Researcher: The target is a bacterial HicA family toxin from a type II toxin-antitoxin system, with this sequence: MDGTEFIWRVKRYARKTGQKCRYNPRHGKGSHGRLHLGDRLTTVPRKEIGKGLLAAMLKDLGIDKEEF

The starting binder is a nanobody, numbered sequentially along its chain: DVQLVESGGGLVNPGGSLRLSCAASGRTVSSLVNGWFRQAPGKEREFVVAITRTGFTIDAVSLEGRFTISRDNAKNTVYLQINSLRPEDTAVYYCASSDADRIVLPEEPEDYKYWGQGTLVTVSS

Predicted starting complex, target first:
């Protein structure tokens, strides 16, 4: 999945779990932005996210992989 | 290089359903992020629903799941299914698309590069 889809999936997860979700972009296209879920955050690349990076990003946000 | 043409708007009764079409040319709809927006008289353009290249969808929470986006790749067309229509759904509905790396947030119209002309949906009161 790419960064856009990751952001959109986290927004859906936040709606289901009653958490606040906010995305803070960095300058320019292709830059990494920060995605906040409640009190947690992760950095989101704009390009394709590999399986290992995805697992780390979900752990950062405290997301249950089976419910994502 | 992408053209979008909406159709299917019209006058409908409350509680009814309507399916809007957005015919695309220039690029395949599956290579783009596609979205629907609407603008009621005197209001700002409002996000309705969007779909990613892989088929993941997200909608506006305030619309209570009454709006569904889909695609037909063979016809190169994006659809908006509107159910349980209410008078407050009266608006011009716009189809929009962009490359995925341009779009950060689904609800931000500035992130969408390509726009259709709009199709009017009127729900009688």
């Amino acid at each position: 999945m790419d960064g856009t889809e990751f952001i959109w999936r986290v927004k859906r997860y936040a709606r289901k779990t009653g958490q606040k979700c906010r995305y803070n972009p960095r300058h320019g296209k292709g830059s990494h932005g920060r995605l906040h879920l409640g009190d947690r955050l992760t950095t989101v690349p704009r390009k394709e996210i590999g399986k290992g990076l995805l697992a780390a990003m979900l752990k950062d946000l405290g997301i249950d992989k089976e419910e994502f | 290089d992408v053209q979008l043409v909406e159709s299917g708007g019209g006058l409908v009764n409350p509680g009814g359903s309507l399916r809007l079409s957005c015919a695309a040319s220039g690029r395949t709809v599956s290579s783009l992020v596609n979205g629907w927006f609407r603008q009621a008289p005197g209001k700002e353009r409002e996000f309705v629903v969007a779909i990613t290249r892989t088929g993941f969808t997200i909608d506006a929470v305030s619309l209570e799941g009454r709006f569904t986006i889909s695609r037909d790749n063979a016809k190169n067309t994006v659809y908006l299914q509107i159910n349980s229509l209410r008078p407050e759904d009266t608006a011009v509905y716009y189809c929009a698309s962009s490359d995925a790396d341009r779009i950060v947030l689904p609800e931000e119209p500035e992130d969408y590069k390509y726009w259709g002309q709009g199709t009017l949906v009127t729900v009688s009161s």

How does it sit?

Modeller: The structures and binding outcomes here are all predictions from computer models, not measurements. The nanobody lies against the target helix running from Gly3 to Arg15. Its Val33, Ala50, Thr52, Phe56, Ile58 and Pro106 surround the target's Trp8. Binder residues Arg53, Asp59 and Glu107 form salt bridges with the target's Asp2, Arg15 and Lys11 respectively, while CDR3 also reaches the target's Thr4, Tyr23 and Arg46.

Researcher: What happens with Arg53Lys and Asp59Leu in CDR2, plus Arg102Lys in CDR3?

Modeller: Arg53 pairs with the target's Asp2, Asp59 holds Arg15 by a salt bridge and a backbone hydrogen bond, and Arg102 grazes Lys29 and Arg46. The design ranks lower, with no reliable placement on the target. Leucine cannot form a salt bridge, but the loss cannot be assigned to any one substitution.

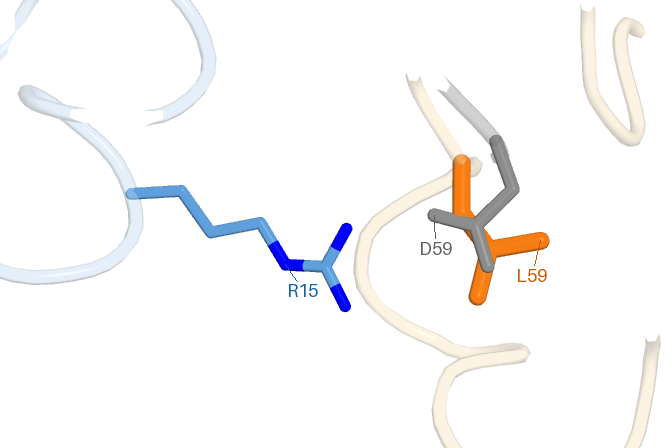
Asp59Leu beside the target's Arg15, with the old side chain gray, the new one orange and target residues blue. Only one of the repeated predictions is pictured each time, with dashes for its possible hydrogen bonds; the text counts only contacts that most of the models share.

Researcher: And Arg102Lys alone?

Modeller: Removing that arginine's light contact with the target's Lys29 and Arg46 leaves the ranking about the same. Lysine finds no lasting partner, and the binder's Asp101 loses its backbone hydrogen bond to Arg46. This suggests the earlier drop involves the CDR2 substitutions.

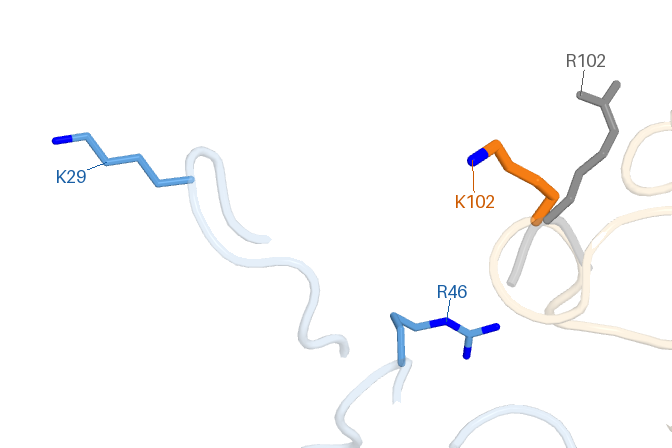
Arg102Lys with the target's Lys29 and Arg46.

Researcher: What if Arg102Gln removes the charge?

Modeller: The starting point is the same glancing contact with the target's Lys29 and Arg46, and again the rank hardly moves. Glutamine does not settle against the target, so this side chain seems to contribute little, charged or neutral.

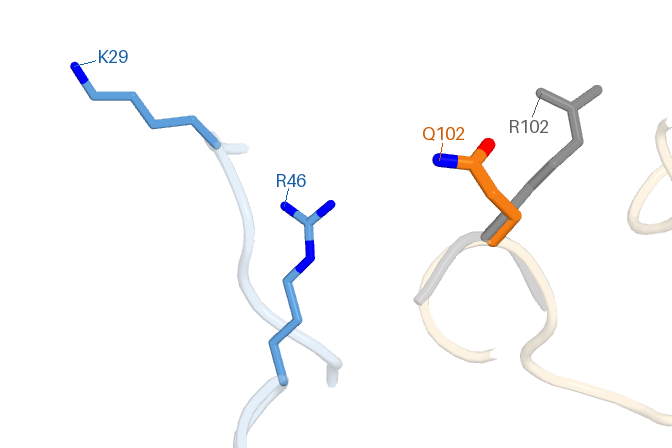
Arg102Gln near the target's Lys29 and Arg46.

Researcher: How about Val104Ile in CDR3?

Modeller: Val104 rests against the target's Tyr23 and makes a backbone hydrogen bond to Trp8. The design ranks level with the start. Isoleucine keeps both interactions and reaches Arg46, so the extra methyl group apparently fits without adding much.

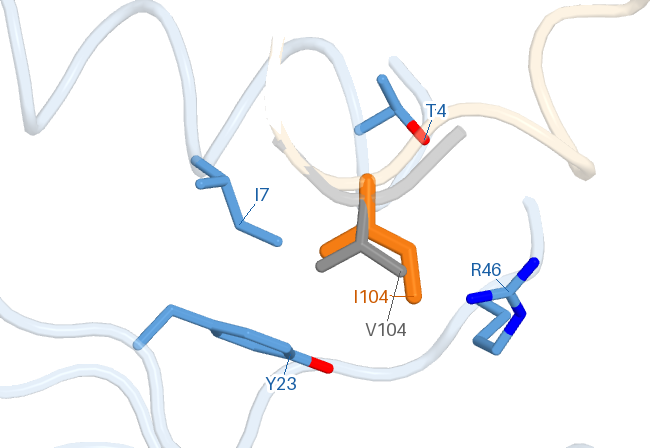
Val104Ile with the target's Thr4, Ile7, Tyr23 and Arg46.

Researcher: What about Arg53Ser, Phe56Leu and Leu105Tyr together?

Modeller: Arg53 bridges to the target's Asp2, Phe56 in CDR2 lies across Glu5, Trp8, Arg9 and Arg12, and Leu105 in CDR3 brushes Ile7, Trp8 and Tyr23. This combination ranks lower, and its binding position is uncertain. Losing the broad aromatic face at 56 could matter, though the substitutions cannot be separated here.

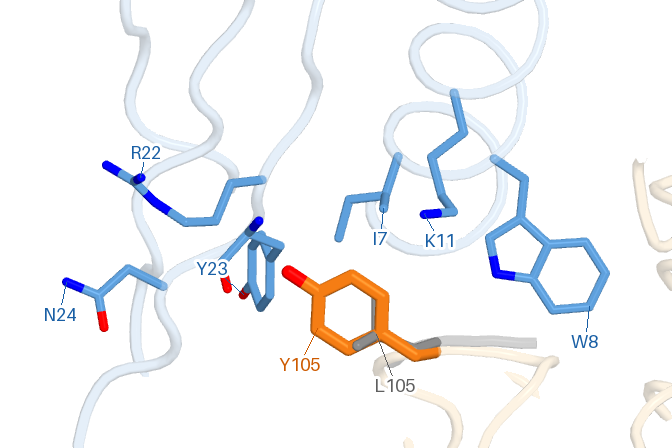
Leu105Tyr, laid onto the earlier design's pose, with the target's Ile7, Trp8, Lys11, Arg22, Tyr23 and Asn24.

Researcher: What does Thr52Ser do in CDR2?

Modeller: Thr52 sits against the target's Trp8. With serine, the design ranks far higher and becomes the working design. Ser52 still touches Trp8, but CDR3 rearranges its contacts. Ile103 now meets the target's Ile7 and Tyr23, and Arg102 gains a backbone hydrogen bond to Thr4. The backbone bonds from Ala100 and Ile103 to Thr4, and from Asp101 to Arg46, disappear. Removing a methyl group may let the tryptophan settle differently, allowing better hydrophobic contact along CDR3.

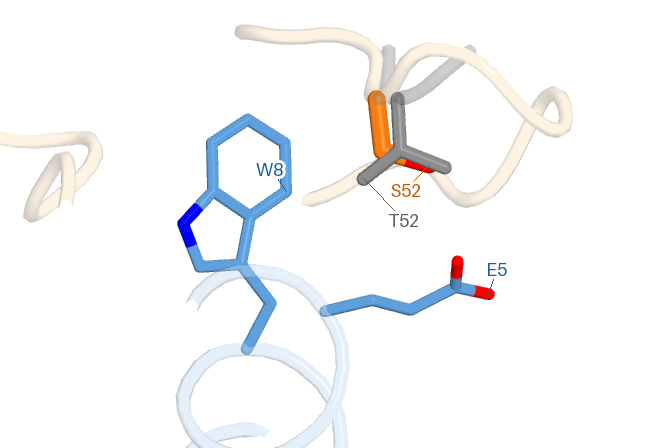
Thr52Ser beside the target's Glu5 and Trp8.

Researcher: With Ser52 in place, what about Arg53Ser?

Modeller: Arg53 still forms its salt bridge with the target's Asp2. The design ranks far lower, and no dependable binding arrangement emerges. This particular binder may rely on the arginine to hold its position, though without a reliable structure that is tentative.

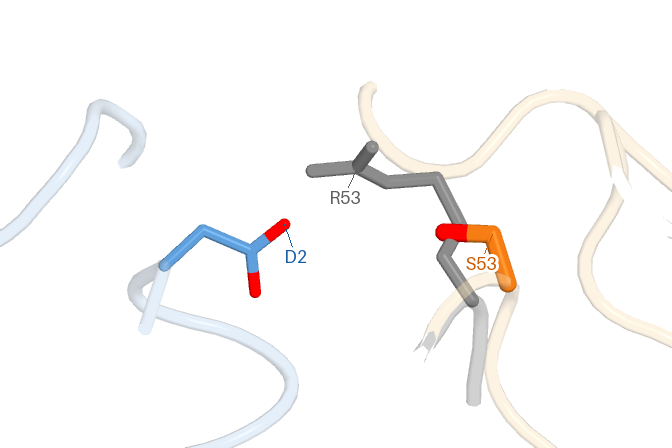
Arg53Ser with the target's Asp2.

Researcher: How do Ile58Phe in CDR2 and Arg102Gly and Pro109Glu in CDR3 fare?

Modeller: Ile58 touches the target's Trp8 and Lys11, Arg102 bonds to Thr4 through the backbone, and Pro109 has no persistent partner. Together they rank higher, and all three enter the working design. Phe58 extends the contact to Arg15, Gly102 skims Thr4 and Arg46, and Glu109 makes no stable contact. An aromatic ring suits the long side chains of lysine and arginine, glycine may relax the loop, and the added negative charge may complement this basic surface. None can be credited individually.

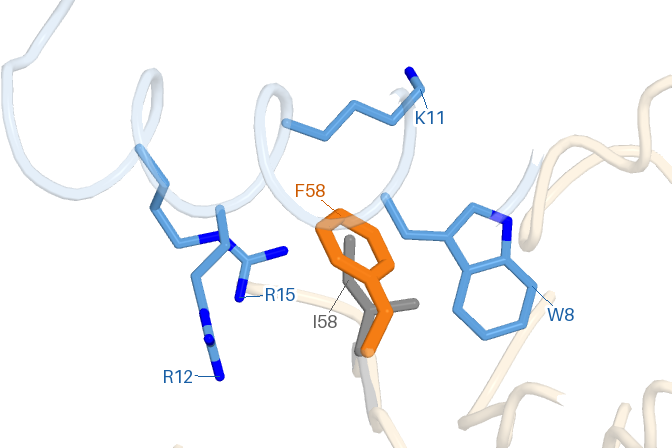
Ile58Phe among the target's Trp8, Lys11, Arg12 and Arg15.

Researcher: What about Ile103Leu in CDR3?

Modeller: Ile103 nestles among the target's Gly3, Ile7, Tyr23 and Arg46. Leucine ranks lower. It keeps Gly3, Ile7 and Tyr23 but trades Arg46 for Val44. Since the two residues are equally sized and both hydrophobic, the shape of isoleucine, branched close to the backbone, probably matters.

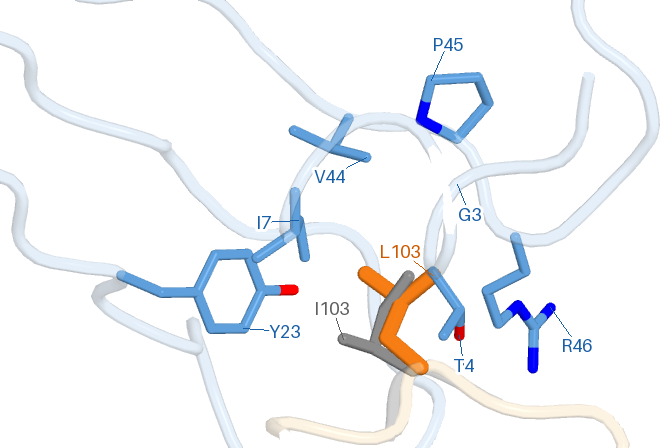
Ile103Leu with the target's Gly3, Thr4, Ile7, Tyr23, Val44, Pro45 and Arg46.

Researcher: And Ile51Gly in CDR2 with Ile103Thr and Val104Gln?

Modeller: Ile51 only brushes the target's Trp8, Ile103 fills the pocket by Ile7 and Tyr23, and Val104 makes backbone hydrogen bonds to Thr4 and Trp8. The result ranks lower. Gly51 stays marginal and Gln104 preserves the backbone bonds. Thr103 hydrogen-bonds to Tyr23 but loses Arg46, and the binder's Leu105 loses contact with Ile7. Poorer hydrophobic contact is a plausible cause, although glycine could also loosen CDR2.

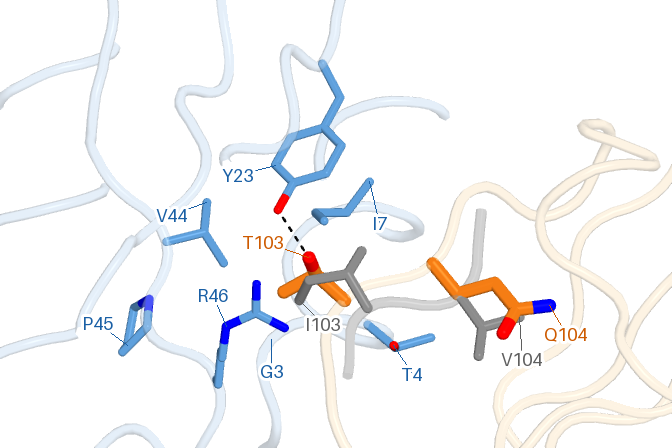
Ile103Thr and Val104Gln with the target's Gly3, Thr4, Ile7, Tyr23, Val44, Pro45 and Arg46.

Researcher: What does Ile103Lys do?

Modeller: It replaces the isoleucine lying against the target's Gly3, Ile7, Tyr23 and Arg46, and the design ranks far lower. Lysine touches Gly3, Ile7, Tyr23 and Val44, hydrogen-bonds to the backbone of Ser31, Val44 and Pro45, and makes a backbone-to-backbone bond with Lys29. Those additions probably fail to repay the cost of taking a charge out of water into a largely hydrophobic pocket.

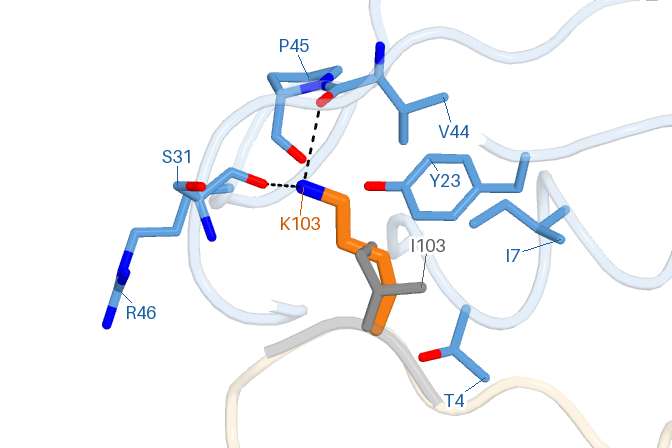
Ile103Lys with the target's Thr4, Ile7, Tyr23, Ser31, Val44, Pro45 and Arg46.

Researcher: How about Arg53Tyr?

Modeller: Giving up Arg53's salt bridge with the target's Asp2 this way leaves the rank essentially unchanged. Tyrosine leans on Asp2 and hydrogen-bonds to it. The binder's Ser52 gains a hydrogen bond to the target's Glu5, and Thr54 presses against Glu5 in place of Phe56. The current design evidently does not require a positive charge at 53.

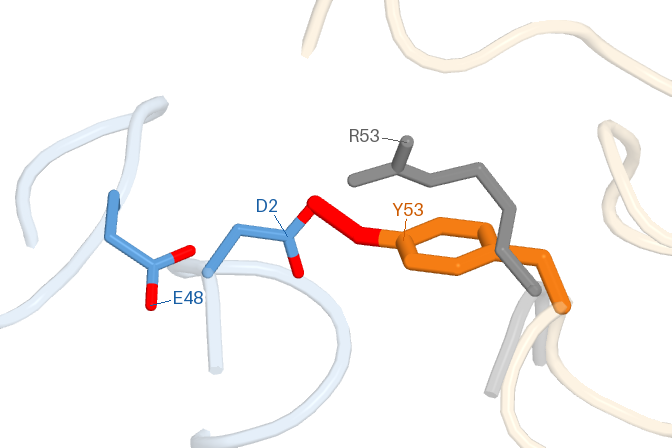
Arg53Tyr near the target's Asp2 and Glu48.

Researcher: What happens with Phe58Asp?

Modeller: Phe58 covers the target's Trp8, Lys11 and Arg15. Aspartate ranks lower. It forms salt bridges with Lys11 and Arg15, but the Trp8 contact goes, and the binder's Glu107 loses its own bridge to Lys11. The new charge pairs seem to displace an existing one while sacrificing useful nonpolar contact.

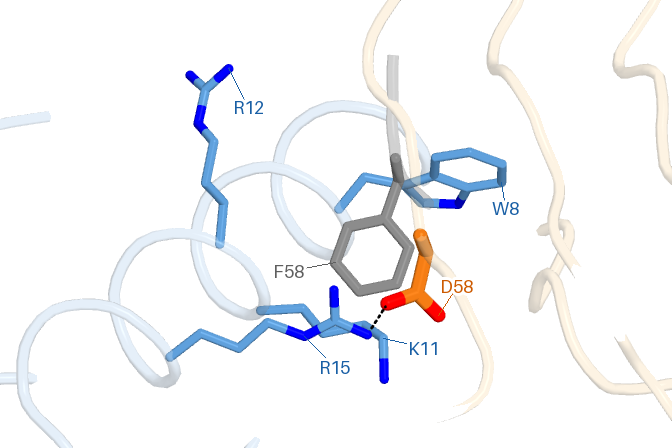
Phe58Asp with the target's Trp8, Lys11, Arg12 and Arg15.

Researcher: What about Ile103Leu, Pro106Thr and Glu107Asp, all in CDR3?

Modeller: Ile103 occupies the pocket by the target's Ile7 and Tyr23, Pro106 rests on Trp8 and Lys11, and Glu107 pairs with Lys11. The design ranks far lower. Yet Leu103 keeps the same partners, Thr106 touches Trp8 and hydrogen-bonds to Lys11, and Asp107 retains the bridge. The binder's Phe58 even gains Arg12, and Leu105 a backbone bond to Lys11. These contacts do not explain the drop. Leucine is unfavorable on its own, and losing proline's rigidity may add to that.

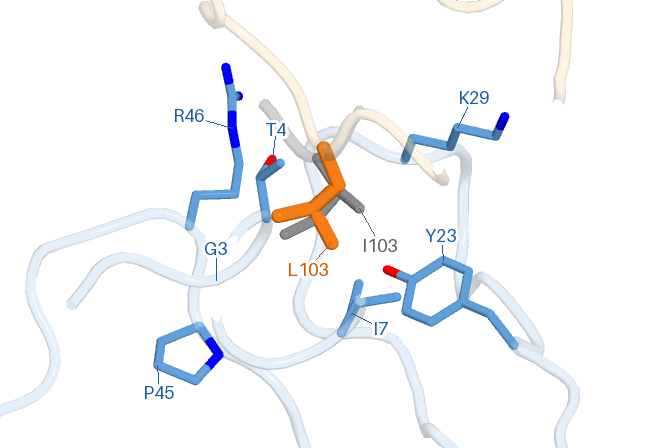
Ile103Leu with the target's Gly3, Thr4, Ile7, Tyr23, Lys29, Pro45 and Arg46.

Researcher: And Asp59Asn?

Modeller: Asp59 holds the target's Arg15 through both a salt bridge and a backbone hydrogen bond. Asparagine ranks about the same. Only the backbone bond remains, which suggests the charge here is dispensable in this design.

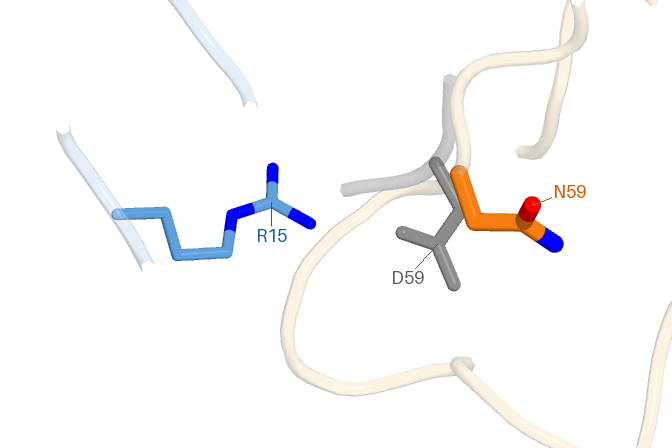
Asp59Asn beside the target's Arg15.

Researcher: What does Arg53Ser do now that Phe58, Gly102 and Glu109 are present?

Modeller: Once more it removes the salt bridge to the target's Asp2. The design ranks higher, and Ser53 joins the working design. Serine makes only faint contact with Asp2, so contacts do not explain the gain. The same substitution ranks far lower before those three residues arrive. Perhaps the rest of the interface now holds the binder well enough that a long, flexible arginine costs more than it contributes.

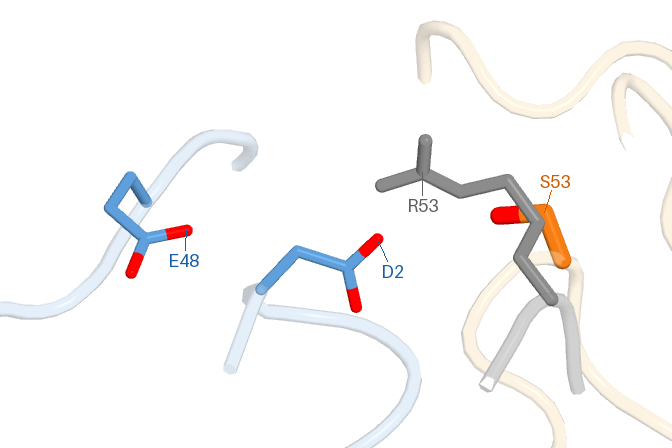
Arg53Ser near the target's Asp2 and Glu48.

Researcher: How about Val33Ala in CDR1, with Phe58Met and Ile103Met?

Modeller: Val33 touches the target's Trp8, Phe58 now spans Trp8, Lys11, Arg12 and Arg15, and Ile103 sits in its pocket by Ile7 and Tyr23. This design ranks far lower. Ala33 scarcely reaches Trp8, and Met58 loses Arg12. Met103 adds contact with Thr4, but the binder's Gly102 and Val104 lose their backbone bonds to that residue. A looser fit around Trp8 and a displaced CDR3 could both contribute.

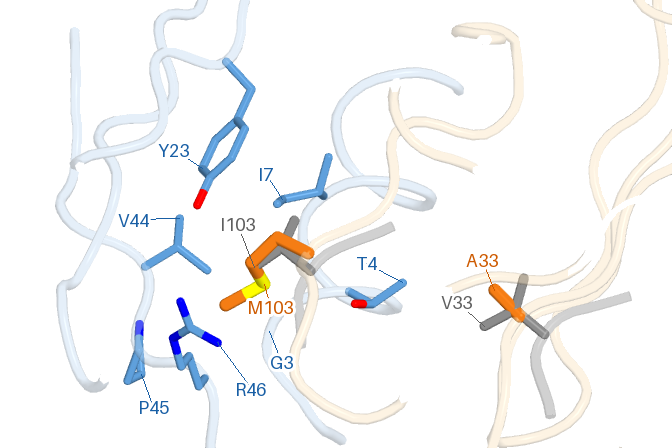
Ile103Met and Val33Ala, with the target's Gly3, Thr4, Ile7, Tyr23, Val44, Pro45 and Arg46.

Researcher: What about Ile103Glu?

Modeller: Ile103 contacts the target's Gly3, Ile7, Tyr23 and Arg46. Glutamate puts the design far lower in the ranking. It touches and hydrogen-bonds to Tyr23 but loses the other partners, and forms no salt bridge with Arg46. The pocket appears to disfavor charge of either sign.

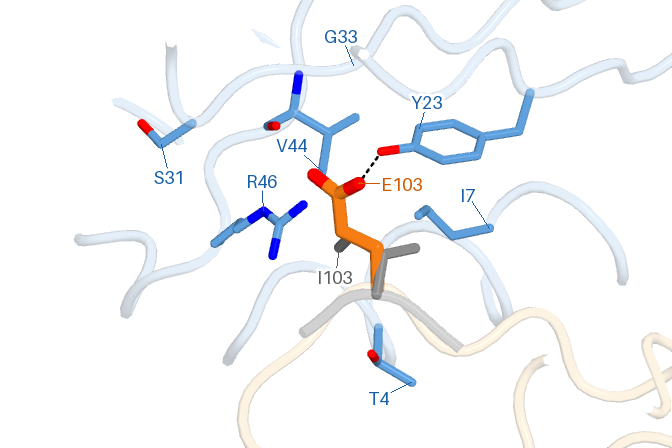
Ile103Glu with the target's Thr4, Ile7, Tyr23, Ser31, Gly33, Val44 and Arg46.

Researcher: And Phe58Tyr?

Modeller: Phe58 lies across the target's Trp8, Lys11, Arg12 and Arg15. Tyrosine ranks roughly level, so phenylalanine stays. The new ring keeps Trp8 and Lys11 while losing the arginines, suggesting that aromatic contact with the first pair matters more.

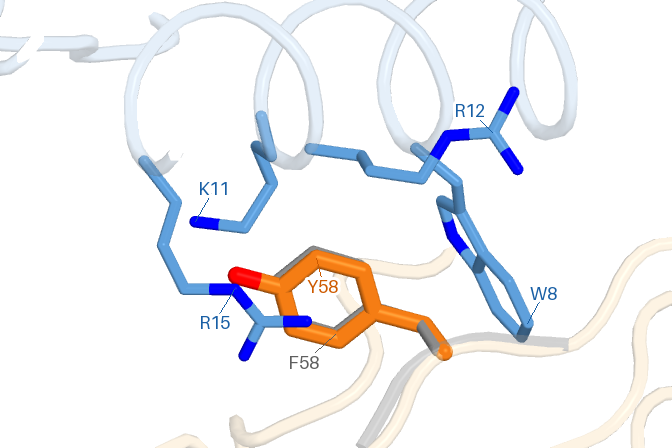
Phe58Tyr with the target's Trp8, Lys11, Arg12 and Arg15.

Researcher: Which design is best overall?

Modeller: The one carrying Thr52Ser, Arg53Ser, Ile58Phe, Arg102Gly and Pro109Glu. It ranks far higher than the start, with a confidently predicted interface. Its sequence is: DVQLVESGGGLVNPGGSLRLSCAASGRTVSSLVNGWFRQAPGKEREFVVAISSTGFTFDAVSLEGRFTISRDNAKNTVYLQINSLRPEDTAVYYCASSDADGIVLPEEEEDYKYWGQGTLVTVSS

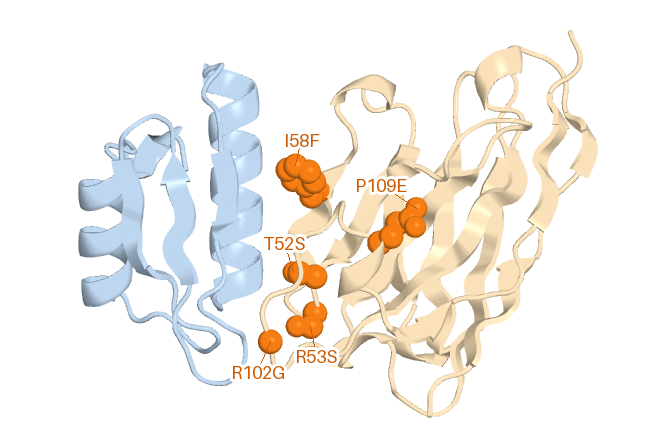
The whole final complex, with the target pale blue, the binder pale orange and side chains that differ from the start as orange spheres.

Researcher: So what does this target want from a binder?

Modeller: The predictions favor a close fit around the target's Trp8, supplied by binder residues Val33, Ala50, Phe56 and Pro106, a small serine at 52 and an aromatic ring at 58. They also favor isoleucine at 103, fitted against the target's Gly3, Ile7, Tyr23 and Arg46, with the neighboring CDR3 backbone hydrogen-bonded to Thr4 and Trp8.

Around that core, binder residues Thr54, Asp59 and Glu107 meet the target's Glu5, Arg15 and Lys11, although 59 need not be charged. Serine at 53 is favored only with the other substitutions in place. The predictions argue against either charge at 103, against even leucine there, and against trading the ring at 58 for aspartate. On this surface, extra hydrogen bonds and salt bridges are not predicted to make up for a poorer hydrophobic fit.